# Designing a minibinder against a DUF7513 protein

The target is a DUF7513 domain-containing protein from Halobacteriales.

Target sequence: MSLLDKYTKGWSFRTNKPSFSEGDEIAVFVTGMEDGTPIARIGDSKLRLPDAPAGLVDKRVLLRVTSFDDNNHLGEAEYVETVGESAF

Starting binder sequence: SKEEGERVLKAIKEIYEIVKNKGEKKGSNPKFLWEYMKQFLSGYISEETFEIQLKRFKKKYKYKSKSKFEFILDFLEFLIEELEEYIKNQ

Folding the sequences together gives this model.
Amino acid sequence: MSLLDKYTKGWSFRTNKPSFSEGDEIAVFVTGMEDGTPIARIGDSKLRLPDAPAGLVDKRVLLRVTSFDDNNHLGEAEYVETVGESAF
Amino acid sequence: SKEEGERVLKAIKEIYEIVKNKGEKKGSNPKFLWEYMKQFLSGYISEETFEIQLKRFKKKYKYKSKSKFEFILDFLEFLIEELEEYIKNQ
């Protein structure tokens, strides 16, 4: 394998920030809180969880995406259930 | 590109510090740290890239005695070094 092939084939970057569609169900870690609202960060994109129960930070949860703004890389999702316990 | 590489490098350095800080807490679970890191990076590099770099890391880095936590940090350090070299050659 040539040196150029190594570097080219070894790195494929996301050129578009992660996006989601309404109705998508995904299992992700809640990464933090903003203004009292749980947030799941995936790269440069964020999903807000309005009306989610307390204590979700660092837990893996199943979400259903309710809206996503590709221009601002921000979306909202509803909490469905916790699928993993906190490891932190 | 150099710009894309630098954006991803900043992100890898960020997740390195997050994983390091979370792993220093008592009762940390390396399996969850690994999955947390993968979620974070999934917005910056493809899963194909992740697996290729993990394979390269394992080939280069053949230690049997390191903890699972140290493995995660060493992998992230490997990613930083390899990406810095990629950027340098752009």

All structures and binding effects described here are computed, not measured.

## Helix 2 and its surroundings

In trial 1, the binder bearing F32T/E85A is predicted to perform like the starting design, which remains the current lead. Binder Phe32, in helix 2, lies against target Glu85, Ser86 and Ala87, whereas the smaller threonine meets target Phe29. Position 85, in the binder's helix 4, has no lasting contact as either residue. The ring's contacts near the target's C-terminus appear replaceable.

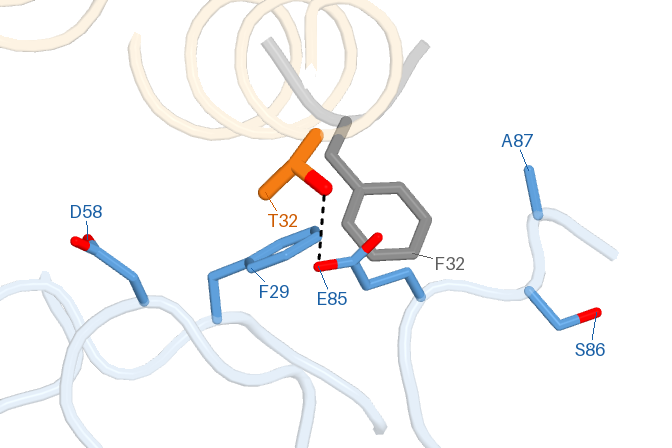
F32T near target Phe29, Asp58 and Glu85 to Ala87, with the old side chain gray, the new one orange and target residues blue. The close-ups each come from a single predicted structure, whose polar contacts are dashed; some don't hold up in repeat predictions, and the text doesn't count them.

With Q39F/E82L in trial 2, the predicted complex stays about as strong as before. Binder Gln39, in helix 2, fits against target Val28, Phe29 and Ile42 and hydrogen-bonds to the backbone of Phe29 and Arg41, while Glu82 in helix 4 only grazes target Trp11. Phenylalanine cannot form side-chain hydrogen bonds, but the variant's placement is too uncertain to show what it does instead.

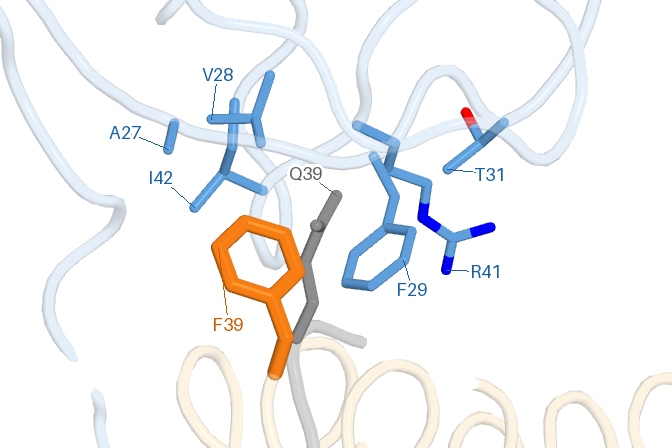
Q39F beside target Val28, Phe29, Arg41 and Ile42.

Provided S28T is present, as in trial 3, the binder's grip is expected to hold steady. Ser28, in the loop before helix 2, has no consistent partner, and threonine merely brushes target Ala87 and Phe88. Nearby contacts shift, with binder Phe32 trading target Ser86 for Asp58, but the extra methyl group brings no evident benefit.

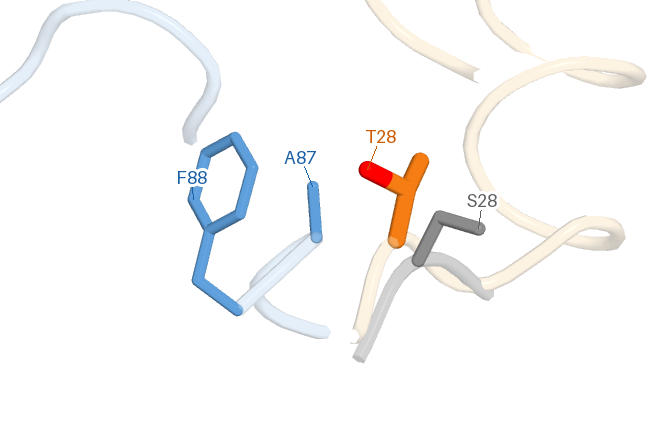
S28T near target Ala87 and Phe88.

Engineered into the current lead in trial 4, S42N/Q53H preserves predicted binding. In the loop after helix 2, Asn42 keeps the serine's backbone hydrogen bond to target Arg14 and adds a side-chain bond. In helix 3, His53 rests on target Trp11 as glutamine does, but lacks its bond to the Gly10 backbone. The gain and loss may offset each other.

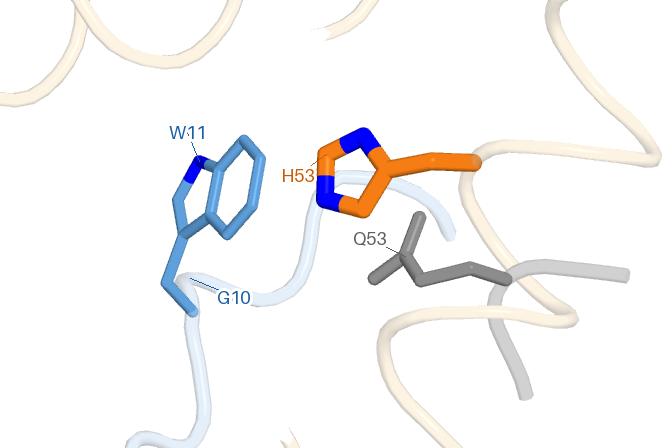
Q53H beside target Gly10 and Trp11.

When S42N/I52M is modeled in trial 5, the complex is essentially unaffected. Binder Ser42 bonds through its backbone to target Arg14, and Ile52 in helix 3 just reaches target Lys9 and Gly10. The variant has no reliable placement, so whether the flexible methionine finds a partner is unknown.

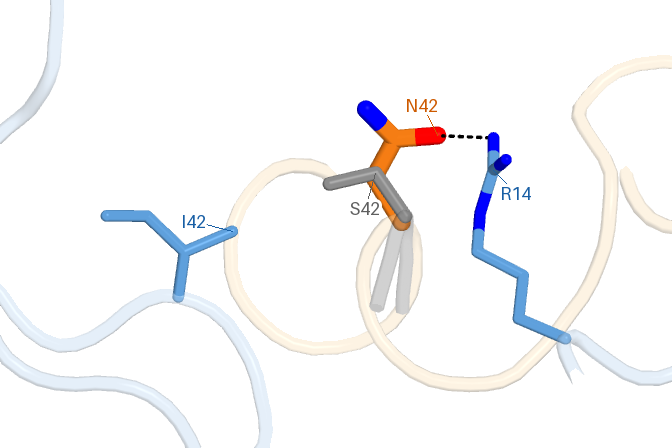
S42N near target Arg14 and Ile42.

## Positions along helices 2, 3 and 4

In trial 6, the binder bearing E82M/E85D is predicted to match the current lead. Both substitutions lie in helix 4. Met82 skims target Trp11 just as glutamate does, and position 85 still has no regular partner. These sites seem too peripheral for their chemistry to matter much.

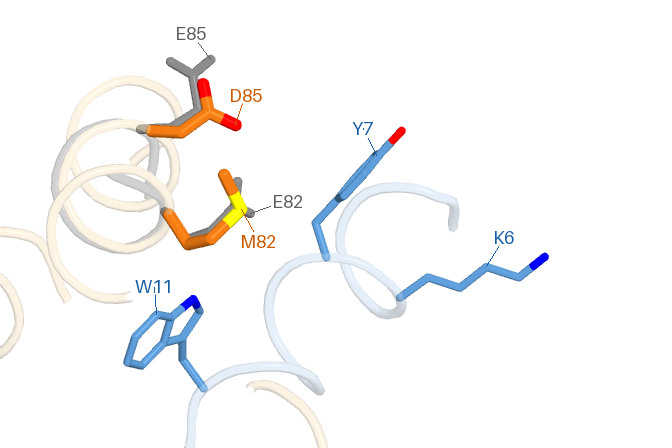
E82M/E85D with target Lys6, Tyr7 and Trp11.

With F32K/F78Y in trial 7, the complex keeps its computed strength. Of the three target residues that binder Phe32 touches, lysine retains only Ser86. Position 78, in helix 4, makes no sustained contact with or without the hydroxyl. As with threonine, position 32 appears to manage without an aromatic ring.

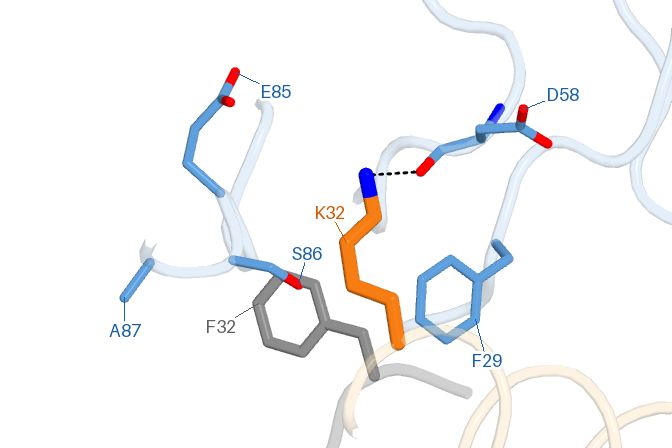
F32K near target Phe29, Asp58 and Glu85 to Ala87.

Provided S42F/T49S is present, as in trial 8, the predicted hold on the target stays level. Binder Phe42 keeps the bond to target Arg14, which requires only its backbone. In helix 3, Ser49 retains threonine's contact with target Trp11 and its bond to the Ser12 backbone, and also bonds to the Gly10 backbone. Binder Glu48 and Ile52 reach target Leu4, yet these additions yield no net gain.

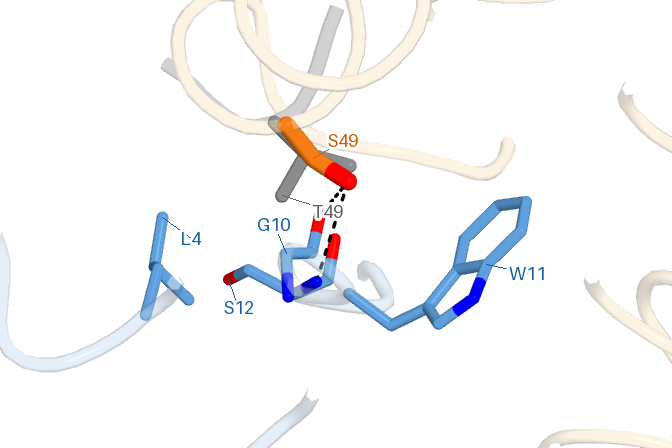
T49S with target Leu4, Gly10, Trp11 and Ser12.

Introduced in trial 9, F32W/E85Q leaves computed binding about where it was. Tryptophan enlarges the binder ring facing target Glu85 to Ala87, and glutamine neutralizes a binder position with no stable contact. The variant cannot be placed with confidence, so the larger ring's partners are unknown.

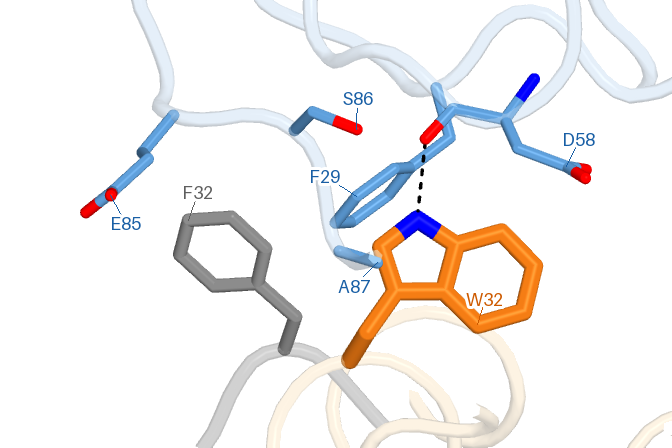
F32W near target Phe29, Asp58 and Glu85 to Ala87.

When E47Y/N89D is modeled in trial 10, the complex is neither stabilized nor destabilized. Position 47, in helix 3, only glances off target Arg14 as glutamate or tyrosine, and position 89, at the end of helix 4, has no steady partner. Changes in size and charge probably count for little so far out. The starting design is still the current lead.

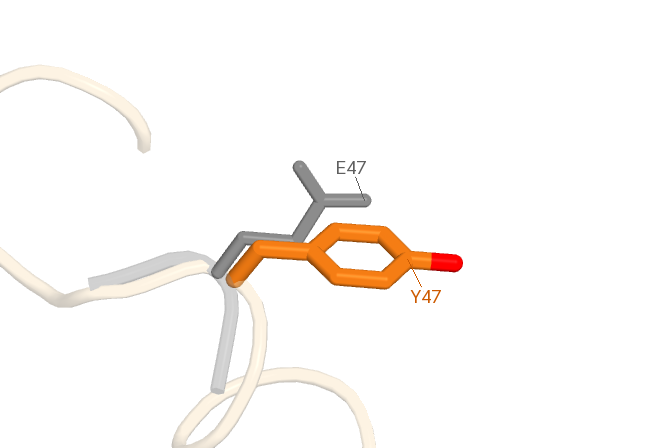
E47Y, with no target residue close enough to be drawn.

## Around target Arg14 and Arg41 to Asp44

In trial 11, the binder bearing E4W/Y44F is predicted to outperform the current lead and replaces it. In helix 1, Glu4 lies against target Phe13, and the broader tryptophan covers both Phe13 and Thr15. In the loop after helix 2, Phe44 keeps tyrosine's packing on target Gly43 and Asp44 and its backbone pairing with Arg14, but gives up the hydroxyl's bonds to Arg41 and Asp44.

Extra buried surface at position 4 is a plausible benefit, and the lost bonds may have barely repaid the cost of removing water from the hydroxyl. The two substitutions arrive together, so neither can be credited alone.

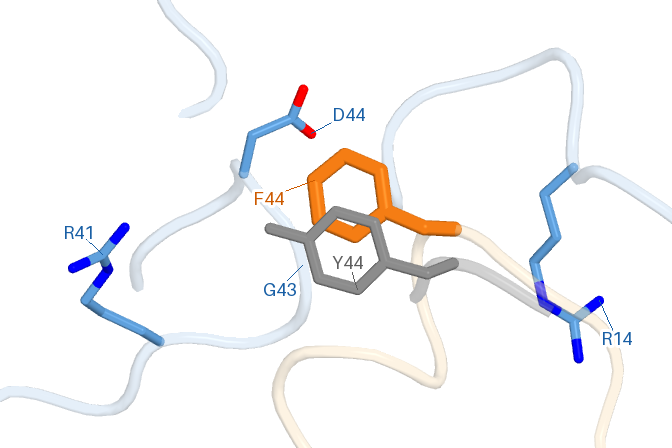
Y44F with target Arg14, Arg41, Gly43 and Asp44.

Owing to F40L/Q53H in trial 12, the modeled complex strengthens, and both substitutions are carried forward. In helix 2, Leu40 keeps phenylalanine's packing on target Arg41 but loses its contact and backbone bond with Gly43. His53 again stays on target Trp11 without glutamine's bond to Gly10.

Elsewhere, binder Ser42 and Phe44 release target Arg14, while binder Lys22 and Tyr36 meet target Phe88 and binder Asn29 pairs with the Ala87 backbone. The smaller leucine may let the binder settle differently. Q53H brought no gain in trial 4, but its partner and background differed, so the credit remains shared.

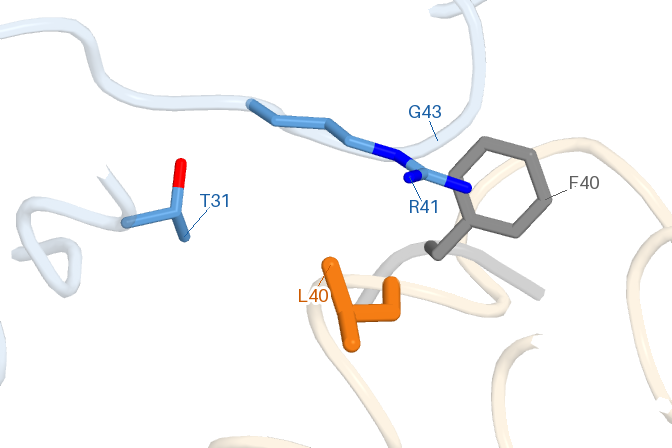
F40L beside target Thr31, Arg41 and Gly43.

Provided S42L is present, as in trial 13, the binder's hold is predicted to loosen, and the current lead stands. Binder Ser42 now sits lightly against target Pro18 and Ile42 to Asp44. With leucine, the backbone bonds from binder positions 42 and 44 to target Arg14 return, but binder Ile45 leaves target Phe13 and binder Ser46 loses its bond to the Ser12 backbone.

Leucine may shift the loop at the expense of these neighbors. Bulk alone is an incomplete explanation, since the variant with the larger phenylalanine held level on the starting design.

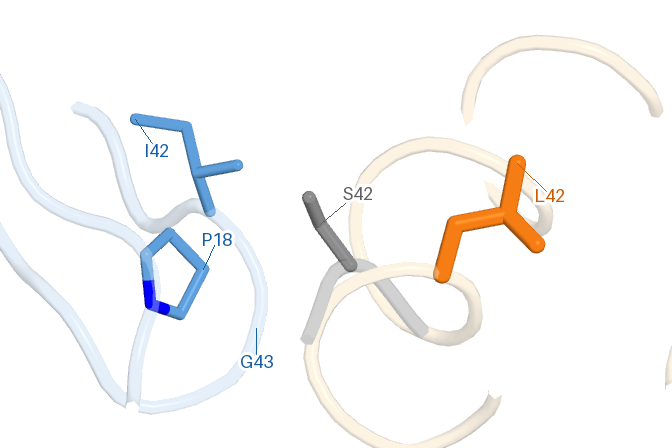
S42L near target Pro18, Ile42 and Gly43.

## The surfaces around target Asp58 and Trp11

Engineered into the current lead in trial 14, K26Y/T49S tightens predicted binding, and the pair is kept. Lys26, in helix 1, scarcely reaches target Phe88, whereas tyrosine lies against target Asp58 and hydrogen-bonds to it. Binder Tyr36 also bonds to Asp58 and Phe32 closes against it, while the preceding lead's contacts from Lys22, Asn29 and Tyr36 to target Ala87 and Phe88 lapse.

Ser49 exchanges threonine's contacts with target Trp11 and Ser12 for a bond to the Gly10 backbone, which binder His53 also engages. A phenolic hydroxyl suits a carboxylate, making the cluster at Asp58 a reasonable explanation, although neither substitution is tested alone.

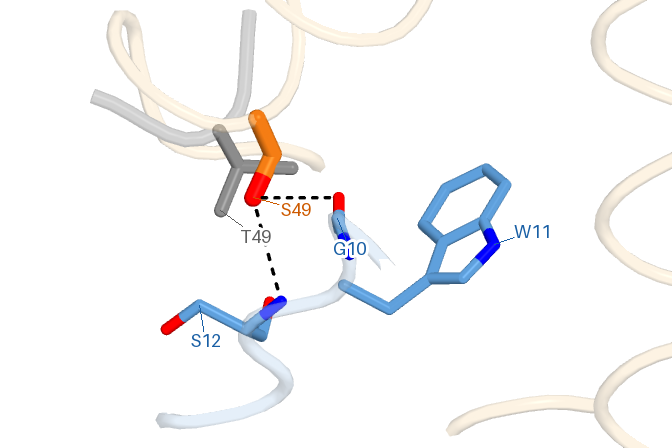
T49S beside target Gly10, Trp11 and Ser12.

When Y36F/S49Q is modeled in trial 15, the complex is little affected, and the pair is set aside. In helix 2, Phe36 keeps the ring's packing on target Phe29 and Thr31 but cannot bond to Asp58. Binder Gln49 replaces serine's bond to target Gly10 with packing along Gly10, Trp11 and Ser12. Either the lost hydrogen bonds contribute little or the added packing compensates.

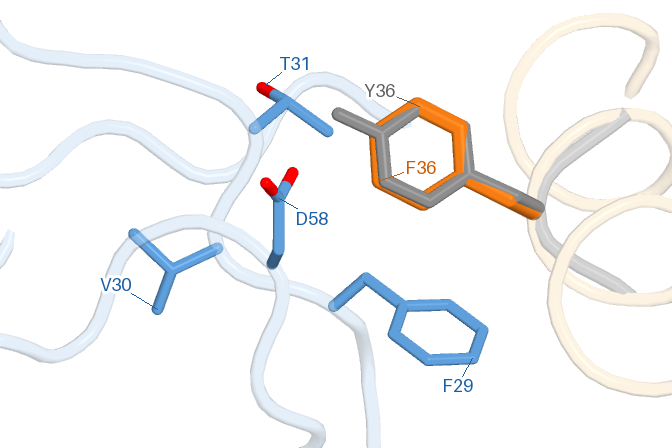
Y36F with target Phe29, Val30, Thr31 and Asp58.

In trial 16, the binder bearing L83K is predicted to surpass the current lead and takes its place. Leu83, in helix 4, touches target Trp11 and Phe13, while lysine touches only Trp11. Binder Trp4 gains target Lys17 and binder Glu35 forms a salt bridge with target Arg60. Meanwhile, binder His53 loses its bond to target Gly10, and binder Tyr86 leaves Phe13.

Here the gain belongs to a single substitution, although its mechanism is an inference. Lysine can lay its hydrocarbon chain along a tryptophan and may attract the ring through its positive charge. It could also help by letting the binder shift.

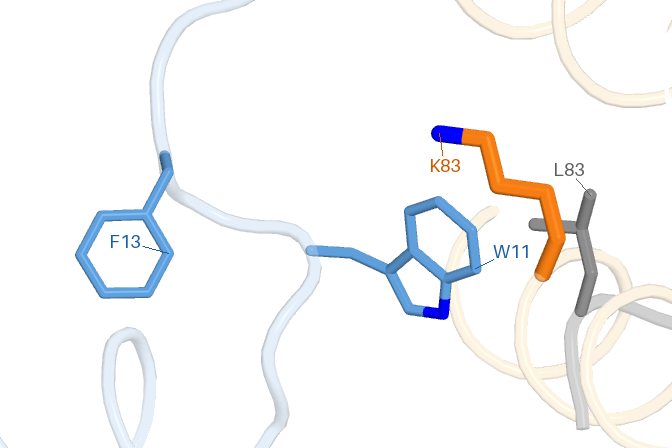
L83K beside target Trp11 and Phe13.

With E35S in trial 17, the complex retains its predicted strength, and the current lead is unchanged. In helix 2, serine keeps glutamate's contact with target Phe29 but loses the salt bridge to Arg60. That bridge therefore seems dispensable and is unlikely to explain the preceding gain.

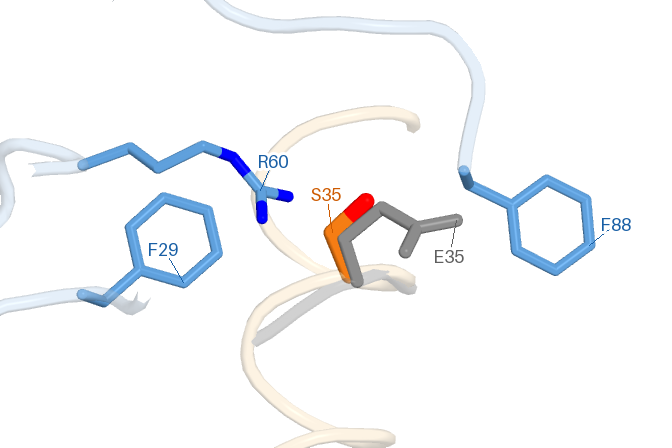
E35S near target Phe29, Arg60 and Phe88.

Provided E48P/E82L is present, as in trial 18, the binder's grip is expected to stay the same, and the pair is not adopted. Near the start of helix 3, where proline is often tolerated, Pro48 gives up glutamate's packing on target Phe13. Binder Leu82 loses a faint contact with target Trp11. Neither contact appears essential.

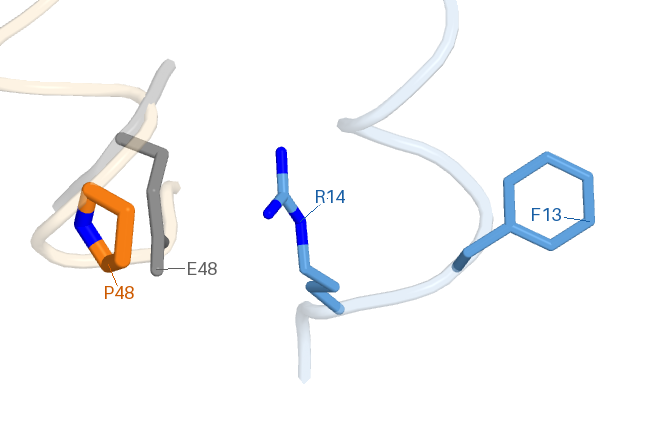
E48P near target Phe13 and Arg14.

## The interface as a whole

The best design carries E4W/K26Y/F40L/Y44F/T49S/Q53H/L83K. It is predicted to bind far better than the starting design, and its interface is modeled with confidence.

Final binder sequence: SKEWGERVLKAIKEIYEIVKNKGEKYGSNPKFLWEYMKQLLSGFISEESFEIHLKRFKKKYKYKSKSKFEFILDFLEFLIEEKEEYIKNQ

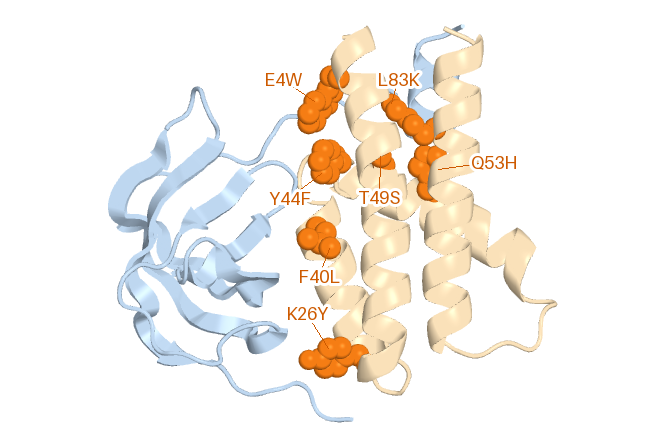
The final complex, with the target pale blue, the binder pale orange and side chains that differ from the start as orange spheres.

Along the target's Gly10 to Lys17 loop, the predictions favor lysine over leucine at binder position 83, where it joins Ile45, His53 and Tyr86 around target Trp11. The favored design also has a small hydrogen-bond donor, Ser49, at the target's Gly10 backbone and a broad aromatic, Trp4, at target Thr15 and Lys17.

Across the target's strands, it places an aromatic ring at position 36 on Phe29 and Thr31, with Gln39 bonding to the neighboring backbone. Nonpolar Leu40 and Phe44 cover target Arg41, Gly43 and Asp44. Binder Arg7, Glu14 and Lys22 supply opposite charges to target Asp44, Arg41 and Asp58, respectively, and binder Tyr26 adds a hydroxyl at Asp58. These salt bridges are untested, and the adopted substitutions other than L83K are supported only as pairs.

The predictions disfavor leucine at binder position 42 in the refined interface, where serine fares better. They show little reward for varying binder positions 28, 32, 47, 78, 82, 85 or 89, and no need for a salt bridge from position 35.